# Designing a minibinder for a gamma-tubulin complex component

The target, a gamma-tubulin complex component from Goodeidae fish (possibly a single domain): MEKTYSLQRAHINAMPASSTEDLRINWPYLFTQCGIYAHFGLLTDVNVMQVLERSIEQCGRVIVEYFRTQSSHHDVQAIVSQGLDGDLTFHVVQLLMAHFGNQIHTLCKWMISIESHVICQSIQPTFQSGLAAFFAVFYVFNLQYQDEVSQTLEFIQRRFIGINPDRGSKATRGKVMSKRTGKVVQKRPATVNPHVATLLKKLLDFEWDFV

The starting binder, 65 residues long: MLLAFSVKVNGKRFSLLAFSSKRGDREVYVFMFLFDSDSEKDFLENLEEVFEEAKKEYERLRKKR

Computed backbone of the complex, before any changes:
Amino acid sequence: MEKTYSLQRAHINAMPASSTEDLRINWPYLFTQCGIYAHFGLLTDVNVMQVLERSIEQCGRVIVEYFRTQSSHHDVQAIVSQGLDGDLTFHVVQLLMAHFGNQIHTLCKWMISIESHVICQSIQPTFQSGLAAFFAVFYVFNLQYQDEVSQTLEFIQRRFIGINPDRGSKATRGKVMSKRTGKVVQKRPATVNPHVATLLKKLLDFEWDFV
Amino acid sequence: MLLAFSVKVNGKRFSLLAFSSKRGDREVYVFMFLFDSDSEKDFLENLEEVFEEAKKEYERLRKKR
Repeated sequence: MEKTYSLQRAHINAMPASSTEDLRINWPYLFTQCGIYAHFGLLTDVNVMQVLERSIEQCGRVIVEYFRTQSSHHDVQAIVSQGLDGDLTFHVVQLLMAHFGNQIHTLCKWMISIESHVICQSIQPTFQSGLAAFFAVFYVFNLQYQDEVSQTLEFIQRRFIGINPDRGSKATRGKVMSKRTGKVVQKRPATVNPHVATLLKKLLDFEWDFV
Repeated sequence: MLLAFSVKVNGKRFSLLAFSSKRGDREVYVFMFLFDSDSEKDFLENLEEVFEEAKKEYERLRKKR
């Protein structure tokens, strides 16, 4: 994996883009769980399973309590009323999806594919492992998030996985006029979605008071 | 567009979430197949047909909007 990492990145990021089949033929290990996590680690310097598990252990219950006591969203309160059914990670993600206005789905056990090519070639045994595989797939293959779930995914990325948008931002860069000087300046890359930033701040303030 | 639907292949039903994404200038379909207790073997045995039916149904549903 490491010996061919640069060739893999060049192939994945090629313009015009290669087909998914060409990537699979040349880099079959990349379509395995071990291979995609190893590549994600080389790309981001993050062990996705470890950081996700640790983050949920550290803050998952506080996030649930935040939504229980602070949210007036009808869909959020419906999920809170169901109670925790043993999978804290799934419960937190359901709350985030409801908070950001996403459709609620049952995502207990799943297998992810890019077109006809199954990643990891087995059902993910827990919701948490499926979520880790999802983020690994999106980063390794440099995929764009769908608008419908982008806020939920950005929150998870920033709060649980800890990937800094300054180092892999997919945000479109533009130019804006400075209100201070009147000059045209480069828009800062990797700006946080305002709704995500608001939730991150409210959770930080809540966590401080929760102690 | 994120869509939830099911497809039928060889008399068996497969439920999924589907959307298109992009890798560079290439549109790429991402499918997340949802499993109850006994569907993994059937899915893997029918993988190519399940993919083709899922892609057809995704495009059909996307065009209705």

The binder has three strands and a helix. Its third strand pairs with the target's backbone from K109 to E115, near the target's W110, I112 and F134. Its second strand runs beside target Q144 and Q146, and its helix lies over target M111 and V118.

All structures and binding effects here are computed, not measured, and may be mistaken. Mutations are always in the binder. Each design is built from the best so far, called the reference, and compared with it.

1. What does K22I/R26E do? Predicted binding is essentially unchanged, so the starting binder remains the reference. Binder I22 keeps the backbone hydrogen bond to target Q144 and adds contact with Q146, while binder E26 gives up the arginine's contacts with target A17 and S19. The pose also shifts, making the two effects hard to separate.

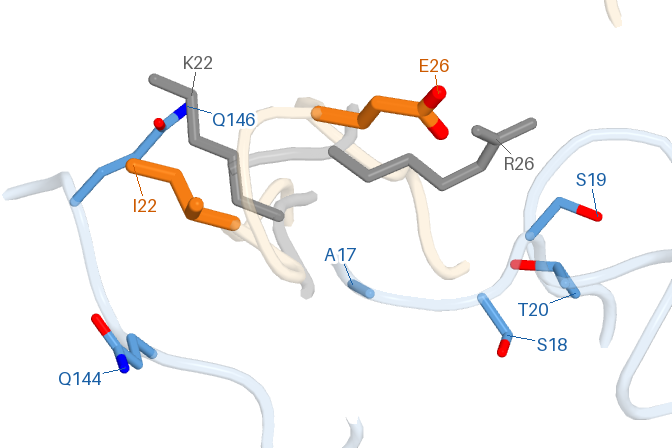
K22I/R26E near target A17, S19, Q144 and Q146, with old side chains in gray, new ones in orange and target residues in blue. Here and below, any dashes link polar atoms that lie close in one sampled model; the description keeps to bonds found in a majority of the models.

2. How does F19E/M32L fare? It outperforms the reference in silico by a wide margin, and both mutations carry forward. Binder L32 keeps the methionine's contacts with target W110, I112 and F134 and adds G130. Binder E19 still touches target F138 but loses Q146. Leucine plausibly suits this hydrophobic pocket, though neither mutation can claim the gain alone.

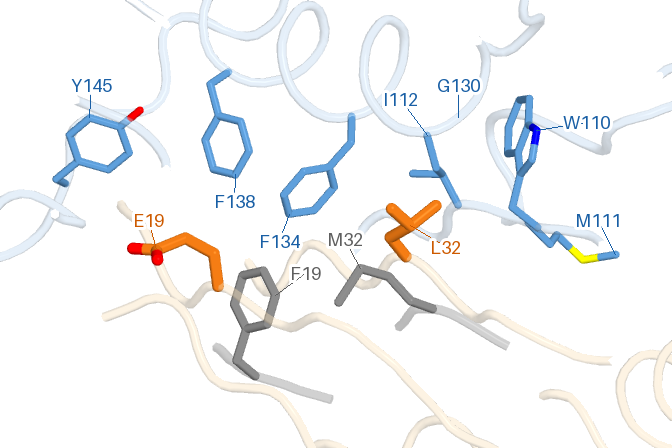
F19E/M32L with target W110, I112, G130, F134 and F138.

3. What about V28I/L32I? This design scores far below the reference. Binder I28 touches target E115 and L143 just as valine did, but binder I32 loses target W110 and G130. Isoleucine branches right next to the backbone, a shape that may fill the pocket less well than leucine's.

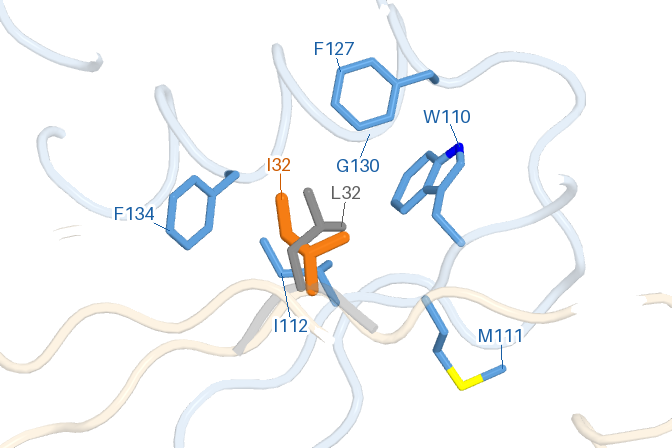
L32I among target W110, I112, G130 and F134.

4. Where does F31P/L32M/F51Y land? Predicted binding is sharply reduced. Binder M32 loses target W110 and G130, while binder Y51 adds a hydrogen bond to the backbone of target S116. Binder P31 retains a backbone bond to target S113, but proline has no amide hydrogen to donate and may strain the strand pairing.

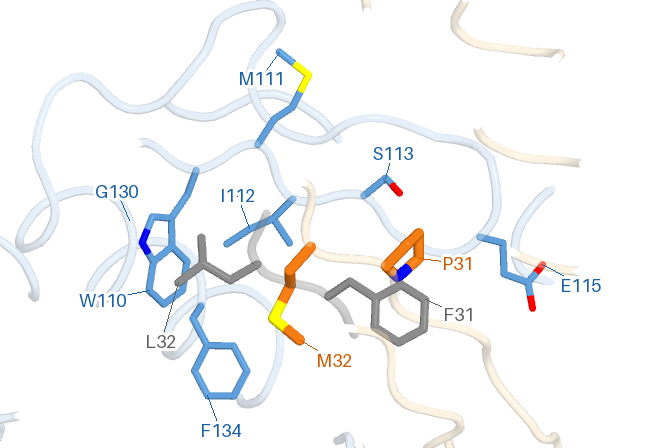
F31P/L32M beside target W110, I112, S113 and F134.

5. What comes of L2S/F51D? The design scores about level with the reference, which stays. Binder S2 gives up target M97, F134 and T152, keeping L153 and adding S150. Binder D51 hydrogen bonds to target S113 and S116, and binder R26 gains a salt bridge to target E115. These polar gains may offset the lost hydrophobic contact.

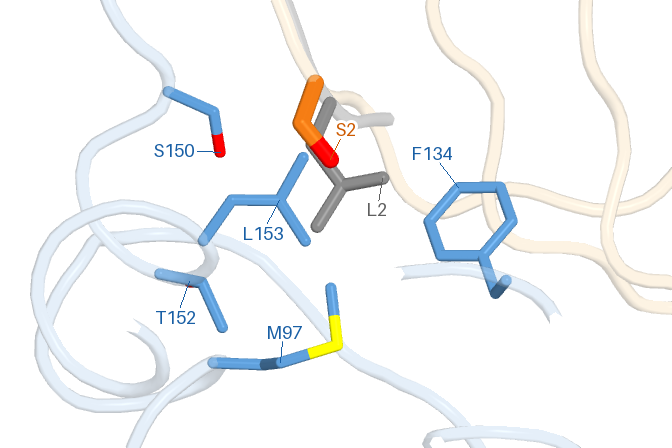
L2S near target M97, F134, S150, T152 and L153.

6. How does L34V/E40S/F51A compare? It underperforms in silico. All three side chains shrink: binder V34 touches target L107 instead of F127, and binder A51 loses target E115. Binder S40 has no stable partner, where glutamate had a salt bridge to target K109, a hydrogen bond to Q121 and contact with M111. Any of these losses could contribute.

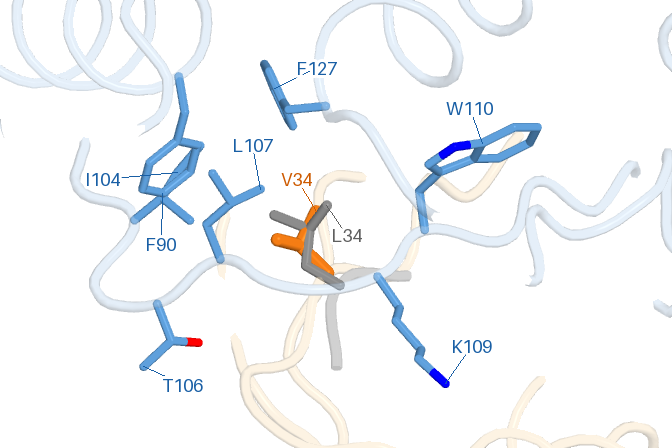
L34V with target L107, W110 and F127.

7. What happens with S20A/V30K/E40Y? The combination is expected to reduce affinity greatly. Binder A20 loses its hydrogen bonds to target Q146, and binder Y40 keeps target M111 but not K109 or Q121. Binder K30 bonds to the backbone of target F134, yet it brings a charge among F134, V137 and L143, where shedding water is probably costly.

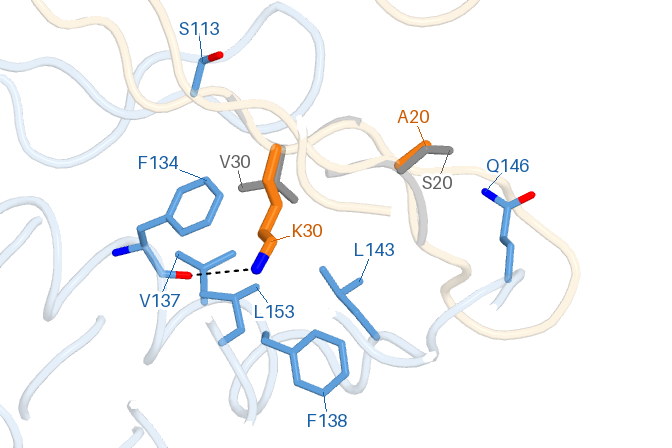
S20A/V30K with target F134, V137, F138, L143 and Q146.

8. What is the effect of E19Q/K22I/F35Y? Predicted binding is improved, and this design becomes the reference. Binder Q19 adds target Y145 to its contact with F138, and a neutral amide may suit these rings better than a charge. Binder I22 reaches target Q146, K175 and V184. Binder Y35 keeps its backbone bond to target K109 but loses M111. K22I brought no net gain alongside R26E, so its share of the credit is uncertain.

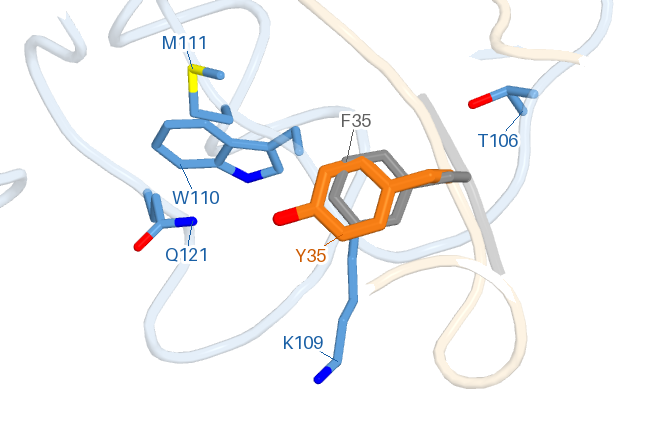
F35Y beside target K109, W110, M111 and Q121.

9. How does A4Q/G24F turn out? By the score, it is far inferior to the reference. Binder Q4 touches target Q103 and I104 but loses the backbone hydrogen bond to N102. Binder F24 lies against target N13, M15 and A17, while nearby binder R26 loses hold of target A17. The loop may need glycine's flexibility, or position 4 may have little room.

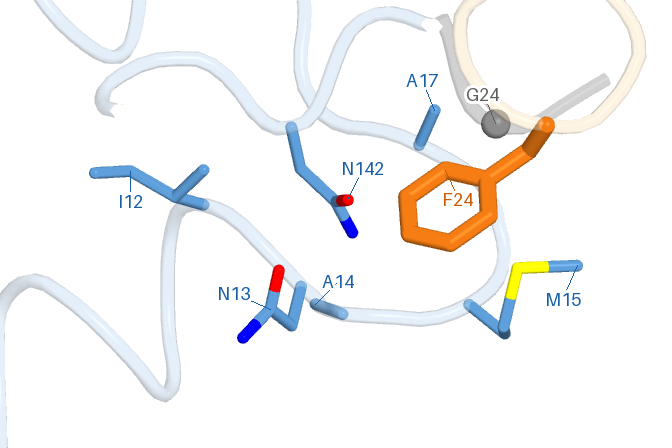
G24F near target N13, M15 and A17.

10. What does F31V/L34I bring? The design underperforms badly in silico. Binder V31 keeps the backbone bond to target S113, so its own contacts explain little. Binder I34 trades target I104 and F127 for L107. Valine also lost F127, suggesting that side chains branched next to the backbone fall short here.

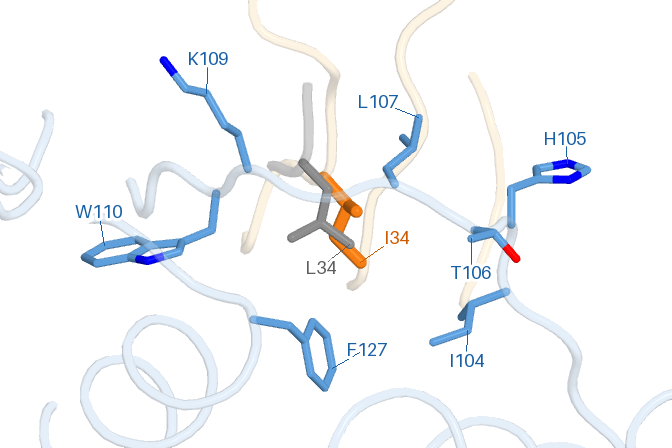
L34I among target I104, L107 and F127.

11. And F31Y/L32M/E40L? Predicted binding is about the same, and the reference is kept. Binder Y31 adds contact with target E115, while binder L40 loses the salt bridge to target K109. Binder M32 retains all of leucine's partners and adds target F127. Methionine therefore looks acceptable here, which casts more suspicion on the proline in design 4 and cautions against crediting M32L alone in design 2.

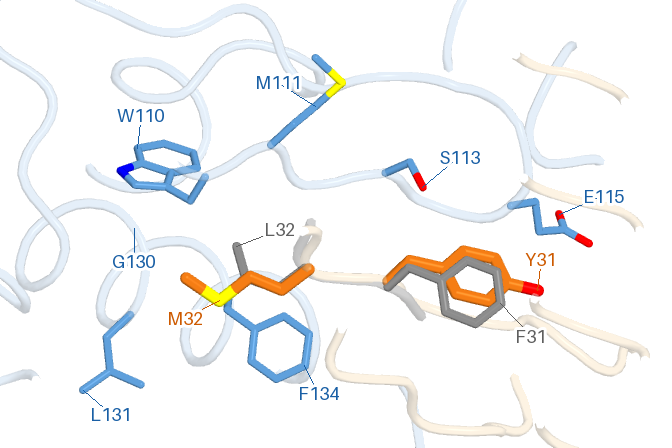
F31Y/L32M with target W110, S113, E115 and F134.

12. What follows from L34F/F43L? The pair is expected to enhance affinity, and both mutations enter the reference. Binder F34 keeps target F127 and exchanges I104 for T106, L107 and W110, while binder L43 touches target M111 as before. The ring seems to span a pocket that smaller side chains only partly fill, although F43L may also contribute.

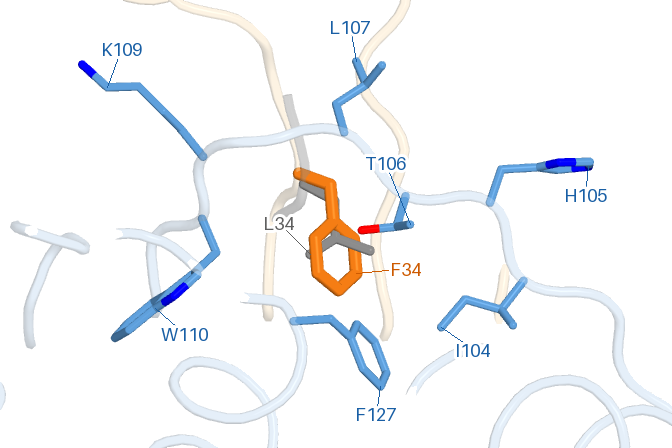
L34F among target T106, L107, W110 and F127.

13. How does L2Y/L32I perform? It scores well below the reference, a large drop. Binder Y2 keeps target F134 and gains V149, but loses M97, T152, L153 and the backbone bond to N102. Binder I32 loses target W110 and I112. The ring may be too bulky, and isoleucine again appears to fit its pocket poorly.

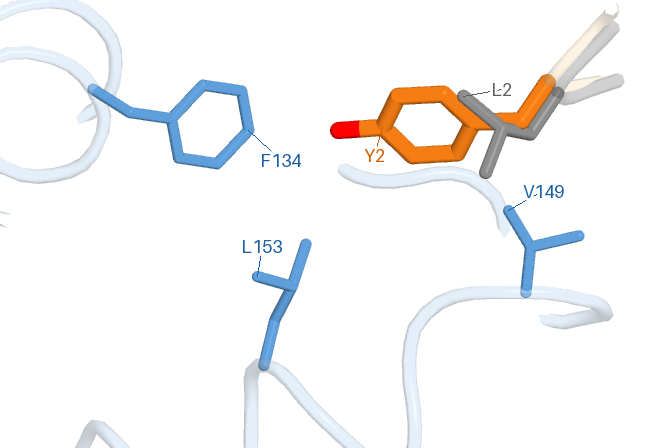
L2Y near target F134, V149 and L153, with the old binder laid onto the new pose.

14. What does M1Y/R23Y/F31L change? Predicted binding is reduced. The backbone bond at binder position 1 moves from target Q146 to E148. Binder Y23 still bonds to the backbone of target S18, but loses arginine's bonds to the I12 backbone and the S18 side chain. Arginine's spread of hydrogen bond donors may suit this site better. Binder L31 keeps its pairing with target S113.

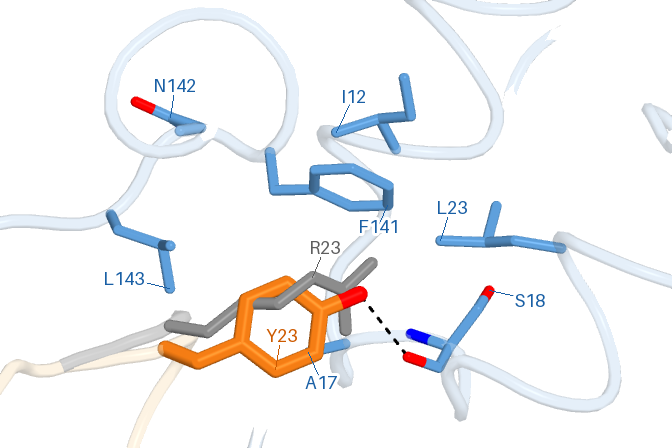
R23Y beside target I12, A17, S18 and L143.

15. What is the result of A4I/V30Y? The design is much inferior by the score. Binder I4 touches target Q103 but loses I104 and the backbone bond to N102. Binder Y30 keeps target F134 and F138 but loses I114, and binder L2 slips away from target M97, F134 and T152. Larger side chains may be prying this part of the interface apart.

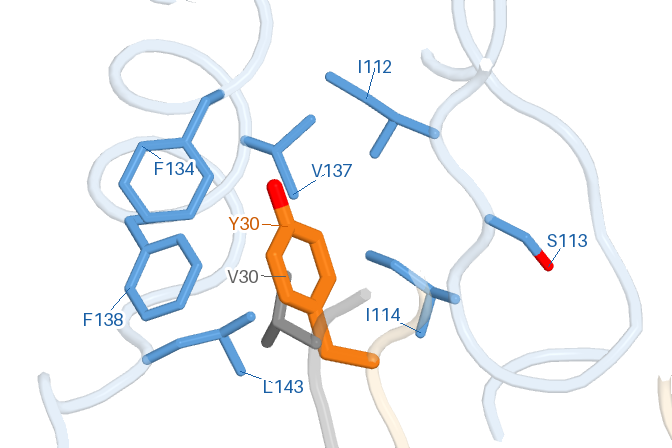
V30Y among target I114, F134 and F138.

The best overall is design 12, which carries F19Q/K22I/M32L/L34F/F35Y/F43L relative to the start. It far outperforms the starting binder in silico, and its interface is predicted with confidence.

Its sequence: MLLAFSVKVNGKRFSLLAQSSIRGDREVYVFLFFYDSDSEKDLLENLEEVFEEAKKEYERLRKKR

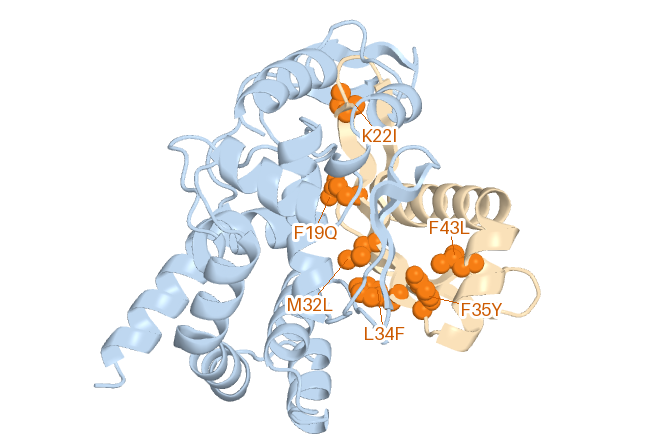
The final complex, with the target in pale blue, the binder in pale orange and side chains that differ from the start as orange spheres.

So what does this target want? The predictions favor a binder whose positions 29, 31, 33 and 35 pair with the target backbone at E115, S113, M111 and K109. The side chains between them fill hydrophobic pockets: a compact valine at 30 against target I114, F134 and F138, leucine or methionine at 32 against W110, I112 and F134, and phenylalanine at 34 between L107, W110 and F127.

Around that core, the best design pairs binder S20 and I22 with target Q146 and Q144, sets a neutral Q19 against target F138 and Y145, and uses binder R23 and R26 to hold the target loop around A17 and S18. Binder L43, L47 and F51 cover target M111. Substitutions at binder positions 2, 40 and 51 can leave predicted binding unchanged in some combinations.

Because every mutation came with others, the warnings are inferences. The predictions disfavor isoleucine at 32, valine or isoleucine at 34, lysine or tyrosine at 30, and larger residues in place of binder A4 or possibly G24. At 31 they favor keeping an aromatic ring and, above all, avoiding proline.